# Side-chain changes in a nanobody against an acyl carrier protein

The target is an acyl carrier protein from Verrucomicrobiota, and the binder is a nanobody. All structures and outcomes here are computed, and none comes from an experiment.

Target sequence: MPDSRLPRLQRIFRDVLDEPSLQLAEDFSTAAHPEWDSVVMVQIVLAVEQEFGCELEMAQVAEIKSVADILRCLP

Starting nanobody: QVQLVESGGGVVQPGRSLRLSCAASGSISSFNELGWYRQAPGKQRELVASIITGDGSTNYADSVKGRFTISRDNSKNTMYLQMNSLKPEDTAVYYCYAAADYYDSDGEKAFAIYWGQGTQVTVSS

Computed backbone of the complex, before any changes:
């Protein structure tokens, strides 16, 4: 089964990147997507915390390079 | 390592003003974005204001637009949040943040994101 949290992340990424047709996958990465910059990362982190009711530490955020990395930080 | 320290919080009556400061232990001109977020009791973090250092453009939450102003003084390594016309709904711990892109030793993009420890703002009669 696909990870059920992925559609929720997709809505976040679509909103933050202003790309309503974005198809998000776990391998969506900062290396392949220059639009995912530090400004975008701050917005993504705060939206993820709000959506999933969690708090990400600075050390966790520093290790995020892909959507798969975000999924590993979620409860 | 960069440390951010907020100050300027306090208890004020509705309609009054406060100015928050965020002092950095390193140069703030090296960051791509500077900003403030807040967290009220029992609530999630809310982005309040940000500034893009390259072009000076700013963004504000709708709830504070027209009342709050973000600014910076690079020579003092300090950013500011001027909060006017304060409301009880603005009661929260306010945190500054700074974010930058950099390229690691493998030439891959990475991020440095720093948060302060927060300063309490309480708006009540």

Numbering is sequential along each chain, without an antibody scheme. Every change is made in the binder.

The starting design lies along a largely nonpolar helical surface. In its CDR3 loop, F111, I113 and Y97 cover a patch around target M41 and V42, while D101 hydrogen-bonds to target S38 and D104 pairs with target K65. Binder E33 and I52 meet target V39, and framework R45 and L47 rest on target L46, with R45 also forming a salt bridge to target E49.

## Variant 1: A110Y + F111T

A110 has no steady contact, while F111 lies against target T30, W36, D37, S38 and M41. What follows from moving the aromatic ring one position earlier?

Prediction: Affinity stays about the same. T111 keeps S38 and M41, and Y110 grazes target K65, so the ring at 111 seems dispensable in this pairing.

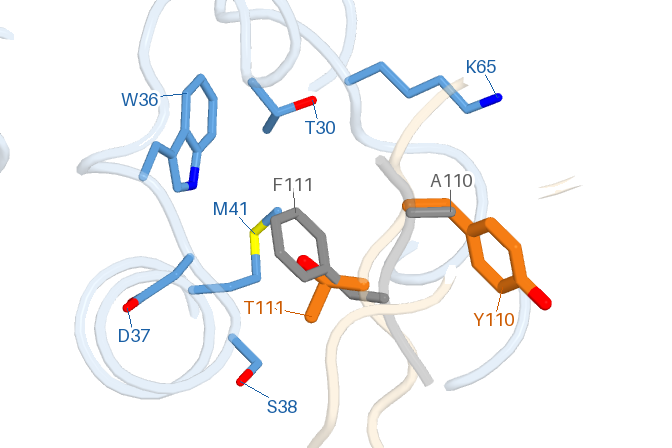
A110Y + F111T near target W36, M41 and K65, with old side chains gray, new ones orange and target residues blue. Dashes in these pictures mark polar contacts in a single prediction; the text follows the consensus of the predictions, so the two can differ.

## Variant 2: A100T + Y114N

In CDR3, A100 brushes target S38 and Y114 brushes target M58. Do small polar replacements matter?

Prediction: The pair is expected to be harmless. T100 remains marginal and N114 loses steady contact; probably neither original residue contributes much here.

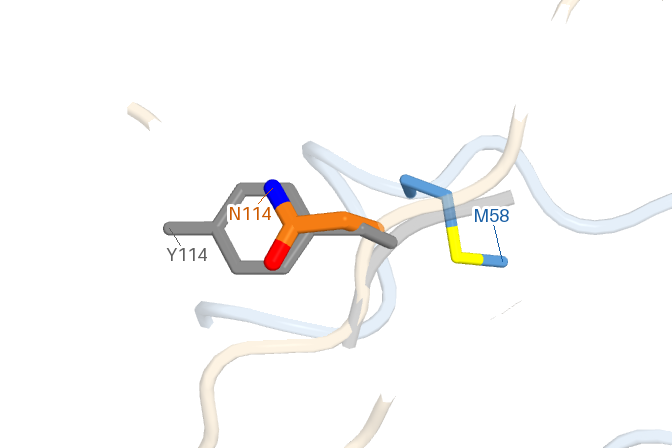
Y114N near target M58.

## Variant 3: F111L + I113N

Both positions cover target M41, and I113 also touches target V42 and V61. What do leucine and asparagine do here?

Prediction: They are expected to reduce affinity, and no reliable pose emerges. An amide may suit this nonpolar patch poorly, though leucine could share the blame.

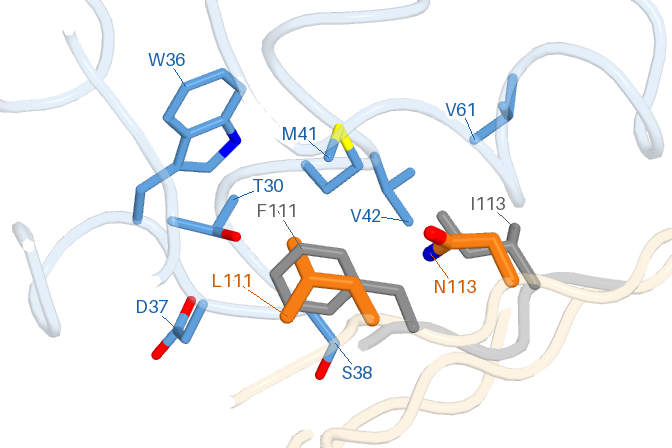
F111L + I113N near target M41, V42 and V61.

## Variant 4: N32Y + K109T

N32, in CDR1, skims target S38, and K109 hydrogen-bonds to the backbone of target P34. How does the design fare with tyrosine and threonine?

Prediction: Predicted affinity falls, and the binder's placement is uncertain. Threonine may be too short to replace lysine's bond, or tyrosine too bulky beside S38.

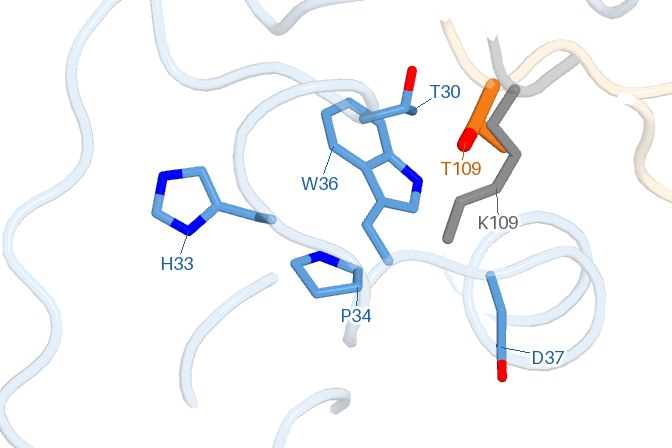
K109T near target T30, H33 and P34.

## Variant 5: Y97H + I113K

Y97 rests on target V42, and I113 on target M41, V42 and V61. What happens when both become more polar?

Prediction: The pair is predicted to be very harmful, with no dependable pose. Burying lysine's charge among nonpolar residues is a plausible cost, and histidine may add to it.

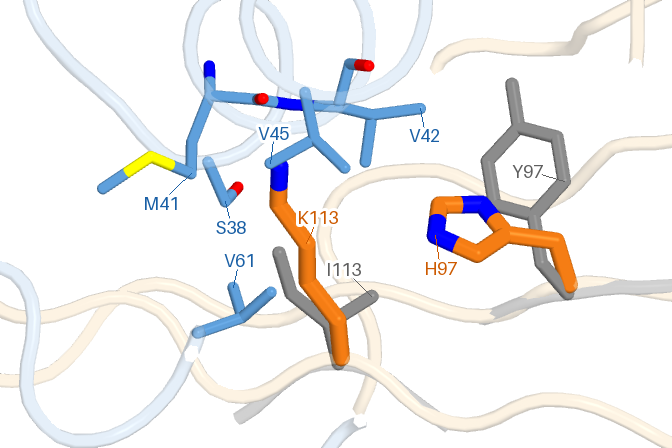
Y97H + I113K near target M41, V42 and V61, with the variant laid onto the earlier design's pose.

## Variant 6: D101T + F111S

D101 bonds to target S38 but sits near the like charge of target D37, which F111 also touches. What do small hydroxyl side chains bring?

Prediction: Affinity is essentially unchanged. T101 bonds to the S38 backbone, S111 touches S38 and M41, and binder N32 gains a bond to S38. Relief of charge repulsion may offset the lost packing.

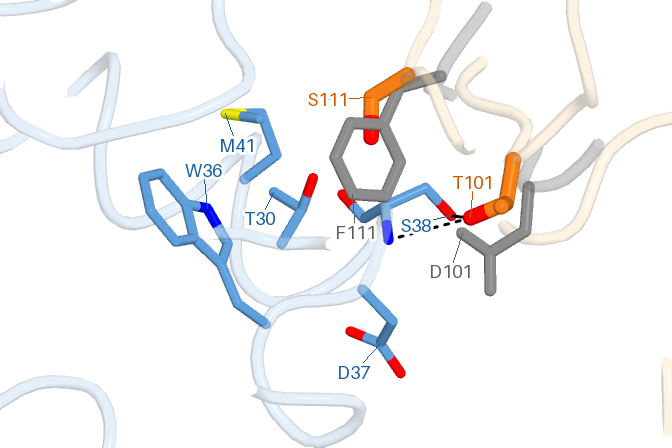
D101T + F111S near target D37, S38 and M41.

## Variant 7: A100P + F111A

A100 only grazes target S38, whereas F111 spans target T30 to M41. What comes of proline and alanine?

Prediction: Predicted affinity falls sharply, and the pose is unresolved. Since other variants tolerate small residues at 111, proline may be distorting CDR3, but its effect is not isolated.

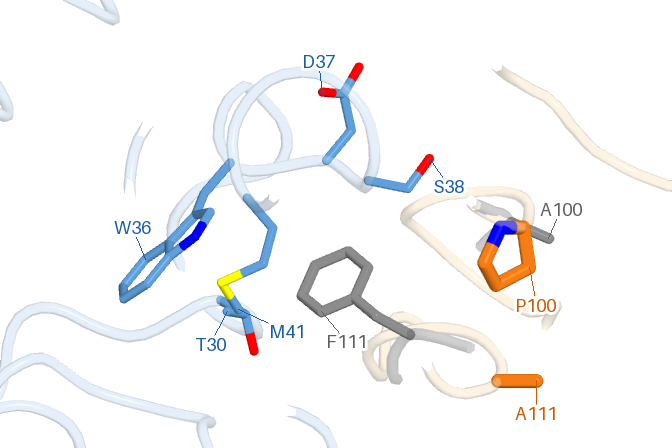
A100P + F111A near target W36, S38 and M41, with the variant laid onto the earlier design's pose.

## Variant 8: D101E + I113R

D101 bonds to target S38, and I113 covers target M41, V42 and V61. How do longer, charged side chains fare?

Prediction: They are expected to reduce affinity, leaving no trustworthy pose. Arginine is the likelier cause, as asparagine and lysine at 113 also accompany predicted losses.

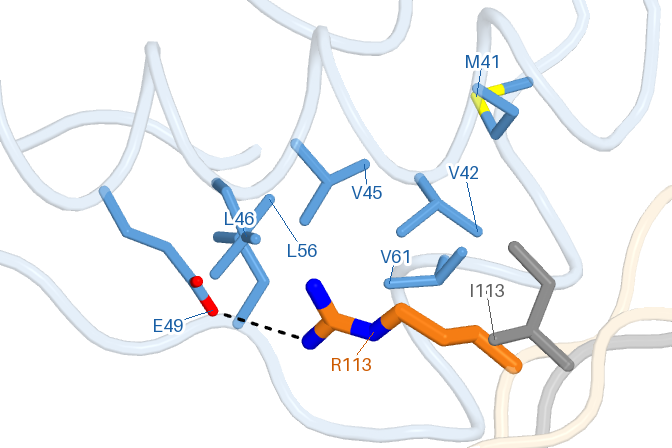
I113R near target M41, V42 and V61.

## Variant 9: A100L + F111M

A100 sits at the edge of target S38, and F111 reaches target W36 and M41. What do leucine and flexible methionine offer?

Prediction: Predicted affinity rises, making this the best design so far. M111 keeps phenylalanine's contacts except W36, and L100 still only grazes S38. The contacts do not explain the gain.

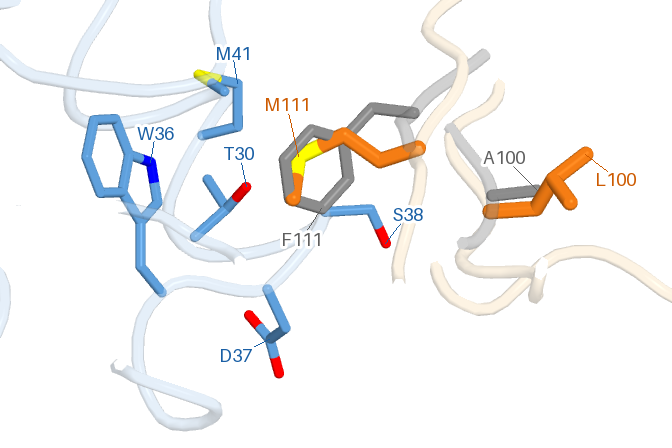
A100L + F111M near target W36, S38 and M41.

## Variant 10: N32D + E33V

In the design carrying A100L + F111M, N32 brushes target S38 and V39, and E33 rests on V39. Does shifting the acid and adding valine matter?

Prediction: The pair is predicted to be harmless and is not kept. V33 touches V39 and D32 grazes S38, while binder I52 leaves V39, suggesting little net gain in packing.

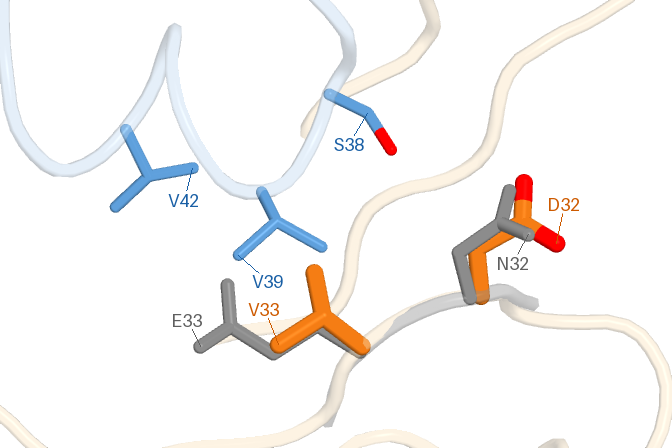
N32D + E33V near target S38 and V39.

## Variant 11: N32D + M111F

N32 lightly touches target S38 and V39, and M111 lies on target T30, D37, S38 and M41. What if aspartate accompanies the return of phenylalanine?

Prediction: Affinity holds roughly level, so neither change is kept. D32 bonds to S38 and F111 regains target W36, yet these contacts bring no clear advantage.

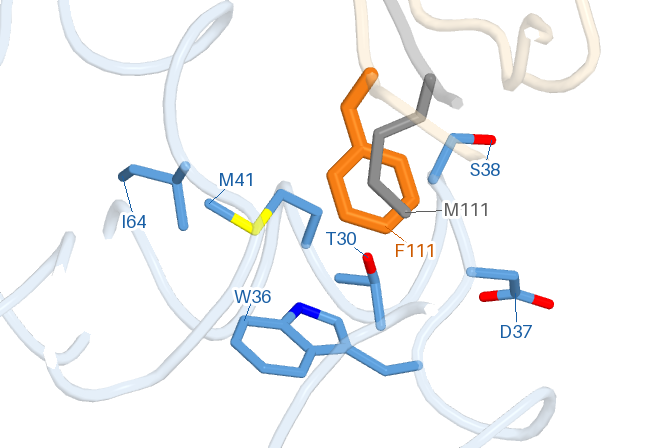
M111F near target W36, S38 and M41.

## Variant 12: N32S + D101Y

N32 skims target S38 and V39, while D101 hydrogen-bonds to S38 beside target D37. What follows from serine and tyrosine?

Prediction: This is expected to reduce affinity greatly, and no convincing pose is found. A large ring at 101 may crowd S38, although serine's part is unknown.

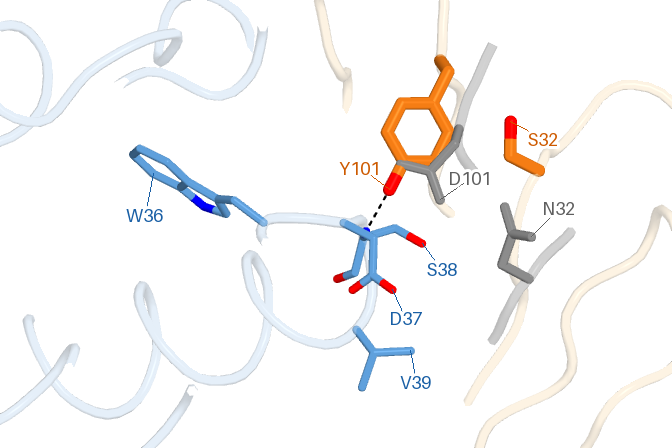
N32S + D101Y near target D37, S38 and V39.

## Variant 13: E33V + M111F

E33 lies against target V39, and M111 against target T30, D37, S38 and M41. How do these two previously tried changes behave together?

Prediction: They are expected to enhance affinity, and both are carried forward. V33 touches S38 and V39, and F111 reaches target W36. Binder Y37, L47 and I113 gain target L46, Q43 and V45, respectively, although I52 leaves V39 and D101 loses its bonds to S38. Broader packing may explain the gain, which neither change gives when paired with N32D.

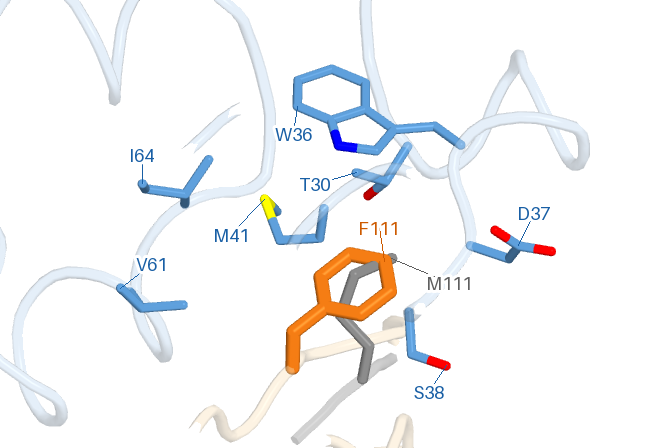
M111F near target W36, M41 and V61.

## Variant 14: N32D + D101E

In the best design so far, carrying E33V + A100L, both N32 and D101 merely brush target S38. What do aspartate and glutamate do there?

Prediction: Predicted affinity rises sharply, and both are kept. D32 presses on S38 and hydrogen-bonds to it, E101 bonds to it through its own backbone, and binder K109 engages target T30. Renewed bonding around S38 is a likely reason, though neither change brings a gain in its earlier pairings.

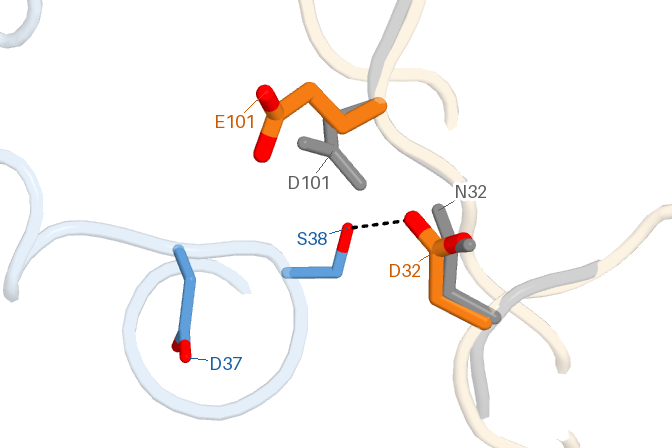
N32D + D101E near target D37 and S38.

## Variant 15: Y97H + Y114D

Y97 covers target V42, and Y114 now rests on target M58. What happens when histidine and aspartate replace these tyrosines?

Prediction: The pair is predicted to be very harmful. H97 keeps V42, but D114 hardly reaches M58, and binder R45 loses target L46 and E49. Less nonpolar cover may unsettle the framework's fit.

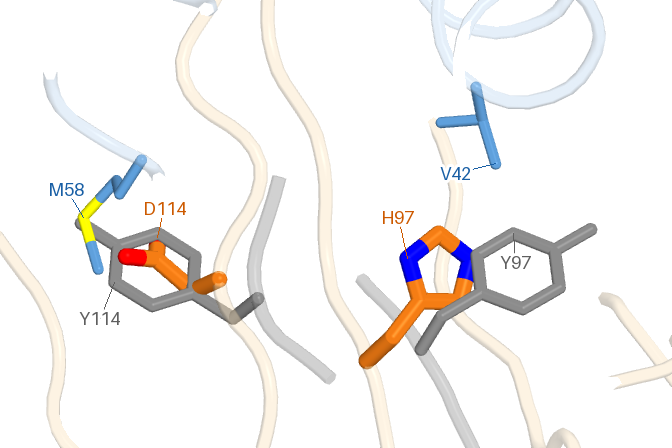
Y97H + Y114D near target V42 and M58.

## Variant 16: K109Y + F111L

K109 bonds to the backbone of target T30, and F111 touches target T30, D37, S38 and M41. How do tyrosine and leucine compare?

Prediction: Predicted affinity drops steeply, with no reliable placement. As in variant 4, losing lysine's backbone bond may matter, but leucine at 111 also appears in an earlier predicted loss.

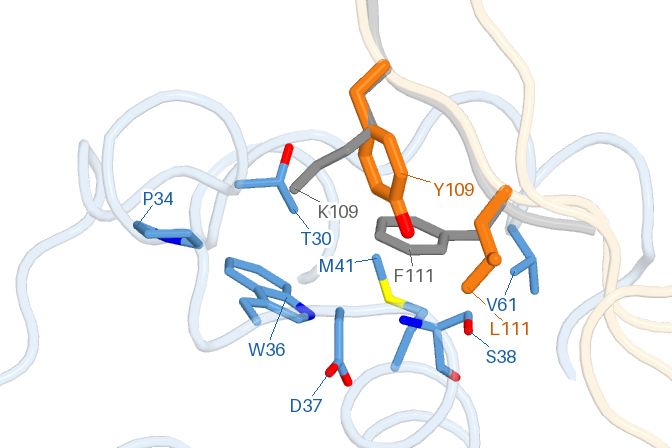
K109Y + F111L near target T30, P34 and M41.

## Variant 17: V33I + F111Y

V33 touches target S38 and V39, and F111 lies over target T30, D37, S38 and M41. What does slightly enlarging each do?

Prediction: It is expected to reduce affinity markedly. I33 keeps only V39, while Y111 retains its packing and bonds to the backbone of target W36. A tight fit may be disturbed, but the contacts hardly explain so large a loss.

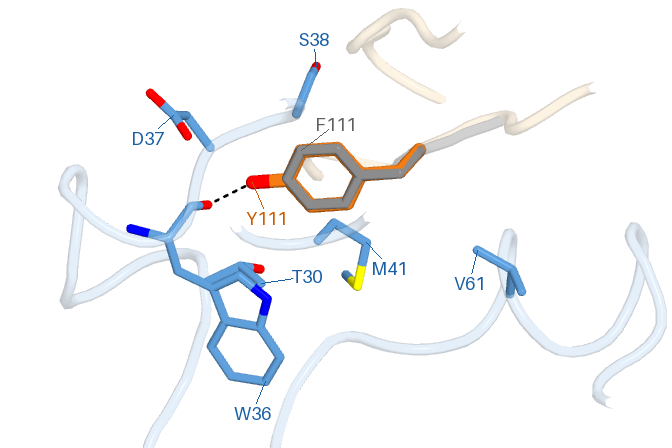
F111Y near target W36, S38 and M41.

## Variant 18: D32L + Y97W

D32 hydrogen-bonds to target S38, and Y97 rests on target V42. What comes of larger, more hydrophobic residues?

Prediction: Predicted affinity falls a long way. L32 only grazes S38, and although W97 keeps V42, binder Y37 and L47 lose target L46 and Q43. The missing bond and extra bulk could both contribute.

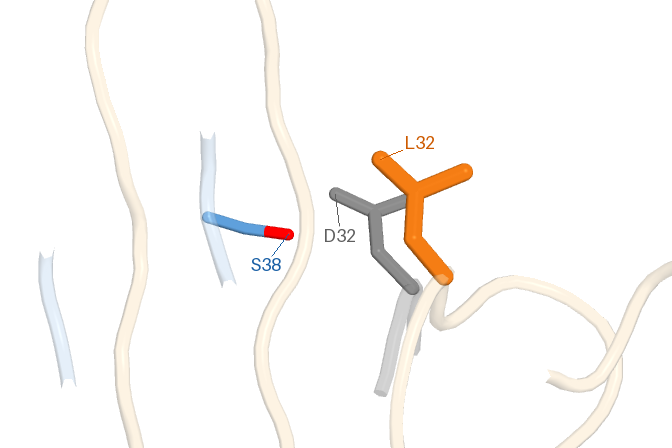
D32L near target S38.

## Variant 19: Y97R + Y102I

Y97 lies on target V42, while Y102 skims target A62. How do arginine and isoleucine fare?

Prediction: They are predicted to be very harmful. R97 leaves V42 for a salt bridge with target E49, binder R45 switches from E49 to target E55, and I102 has no steady contact. The new charge pairs apparently cannot replace the lost packing.

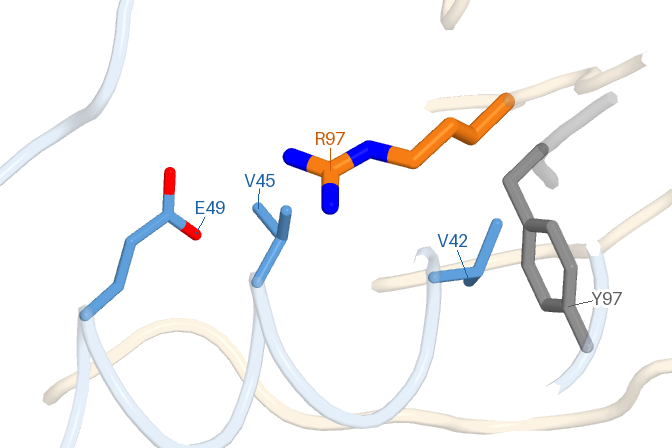
Y97R near target V42, V45 and E49.

## The final design

The best overall is variant 14, carrying N32D + E33V + A100L + D101E. Its modelled interface is confident, and its predicted affinity is far above that of the start.

Final nanobody: QVQLVESGGGVVQPGRSLRLSCAASGSISSFDVLGWYRQAPGKQRELVASIITGDGSTNYADSVKGRFTISRDNSKNTMYLQMNSLKPEDTAVYYCYAALEYYDSDGEKAFAIYWGQGTQVTVSS

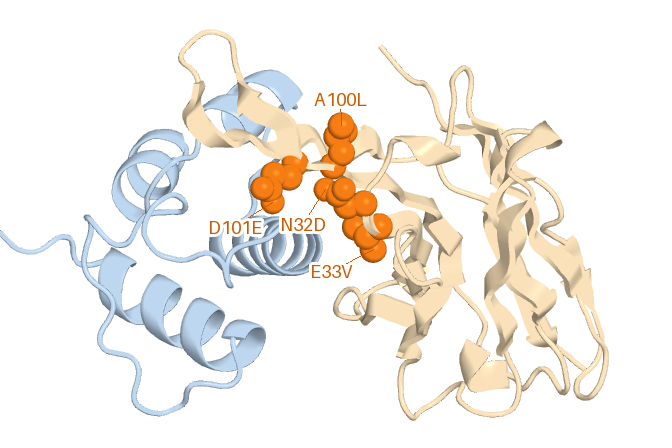
The final complex, with the target pale blue, the binder pale orange and side chains that differ from the start as orange spheres.

## What this target wants

The predictions favor nonpolar cover over target M41, V42, V45 and V61, supplied by binder I113, Y97 and F111. Position 111 accepts methionine, threonine or serine in some pairings. Binder V33 suits target V39, Y114 covers target M58, and framework Y37, R45, L47 and W115 gather around target L46.

Around that core, they favor polar partners: binder D32 and E101 together at target S38, K109 at the backbone of target T30, R45 at target E49, and D104 and E108 at target K65.

They disfavor polar or charged residues at 113, replacing Y97 or K109, proline at 100, leucine or tyrosine at 111, and bulky residues at 32 or 101. Because every change comes with a partner, these preferences are inferences, best supported where several variants agree.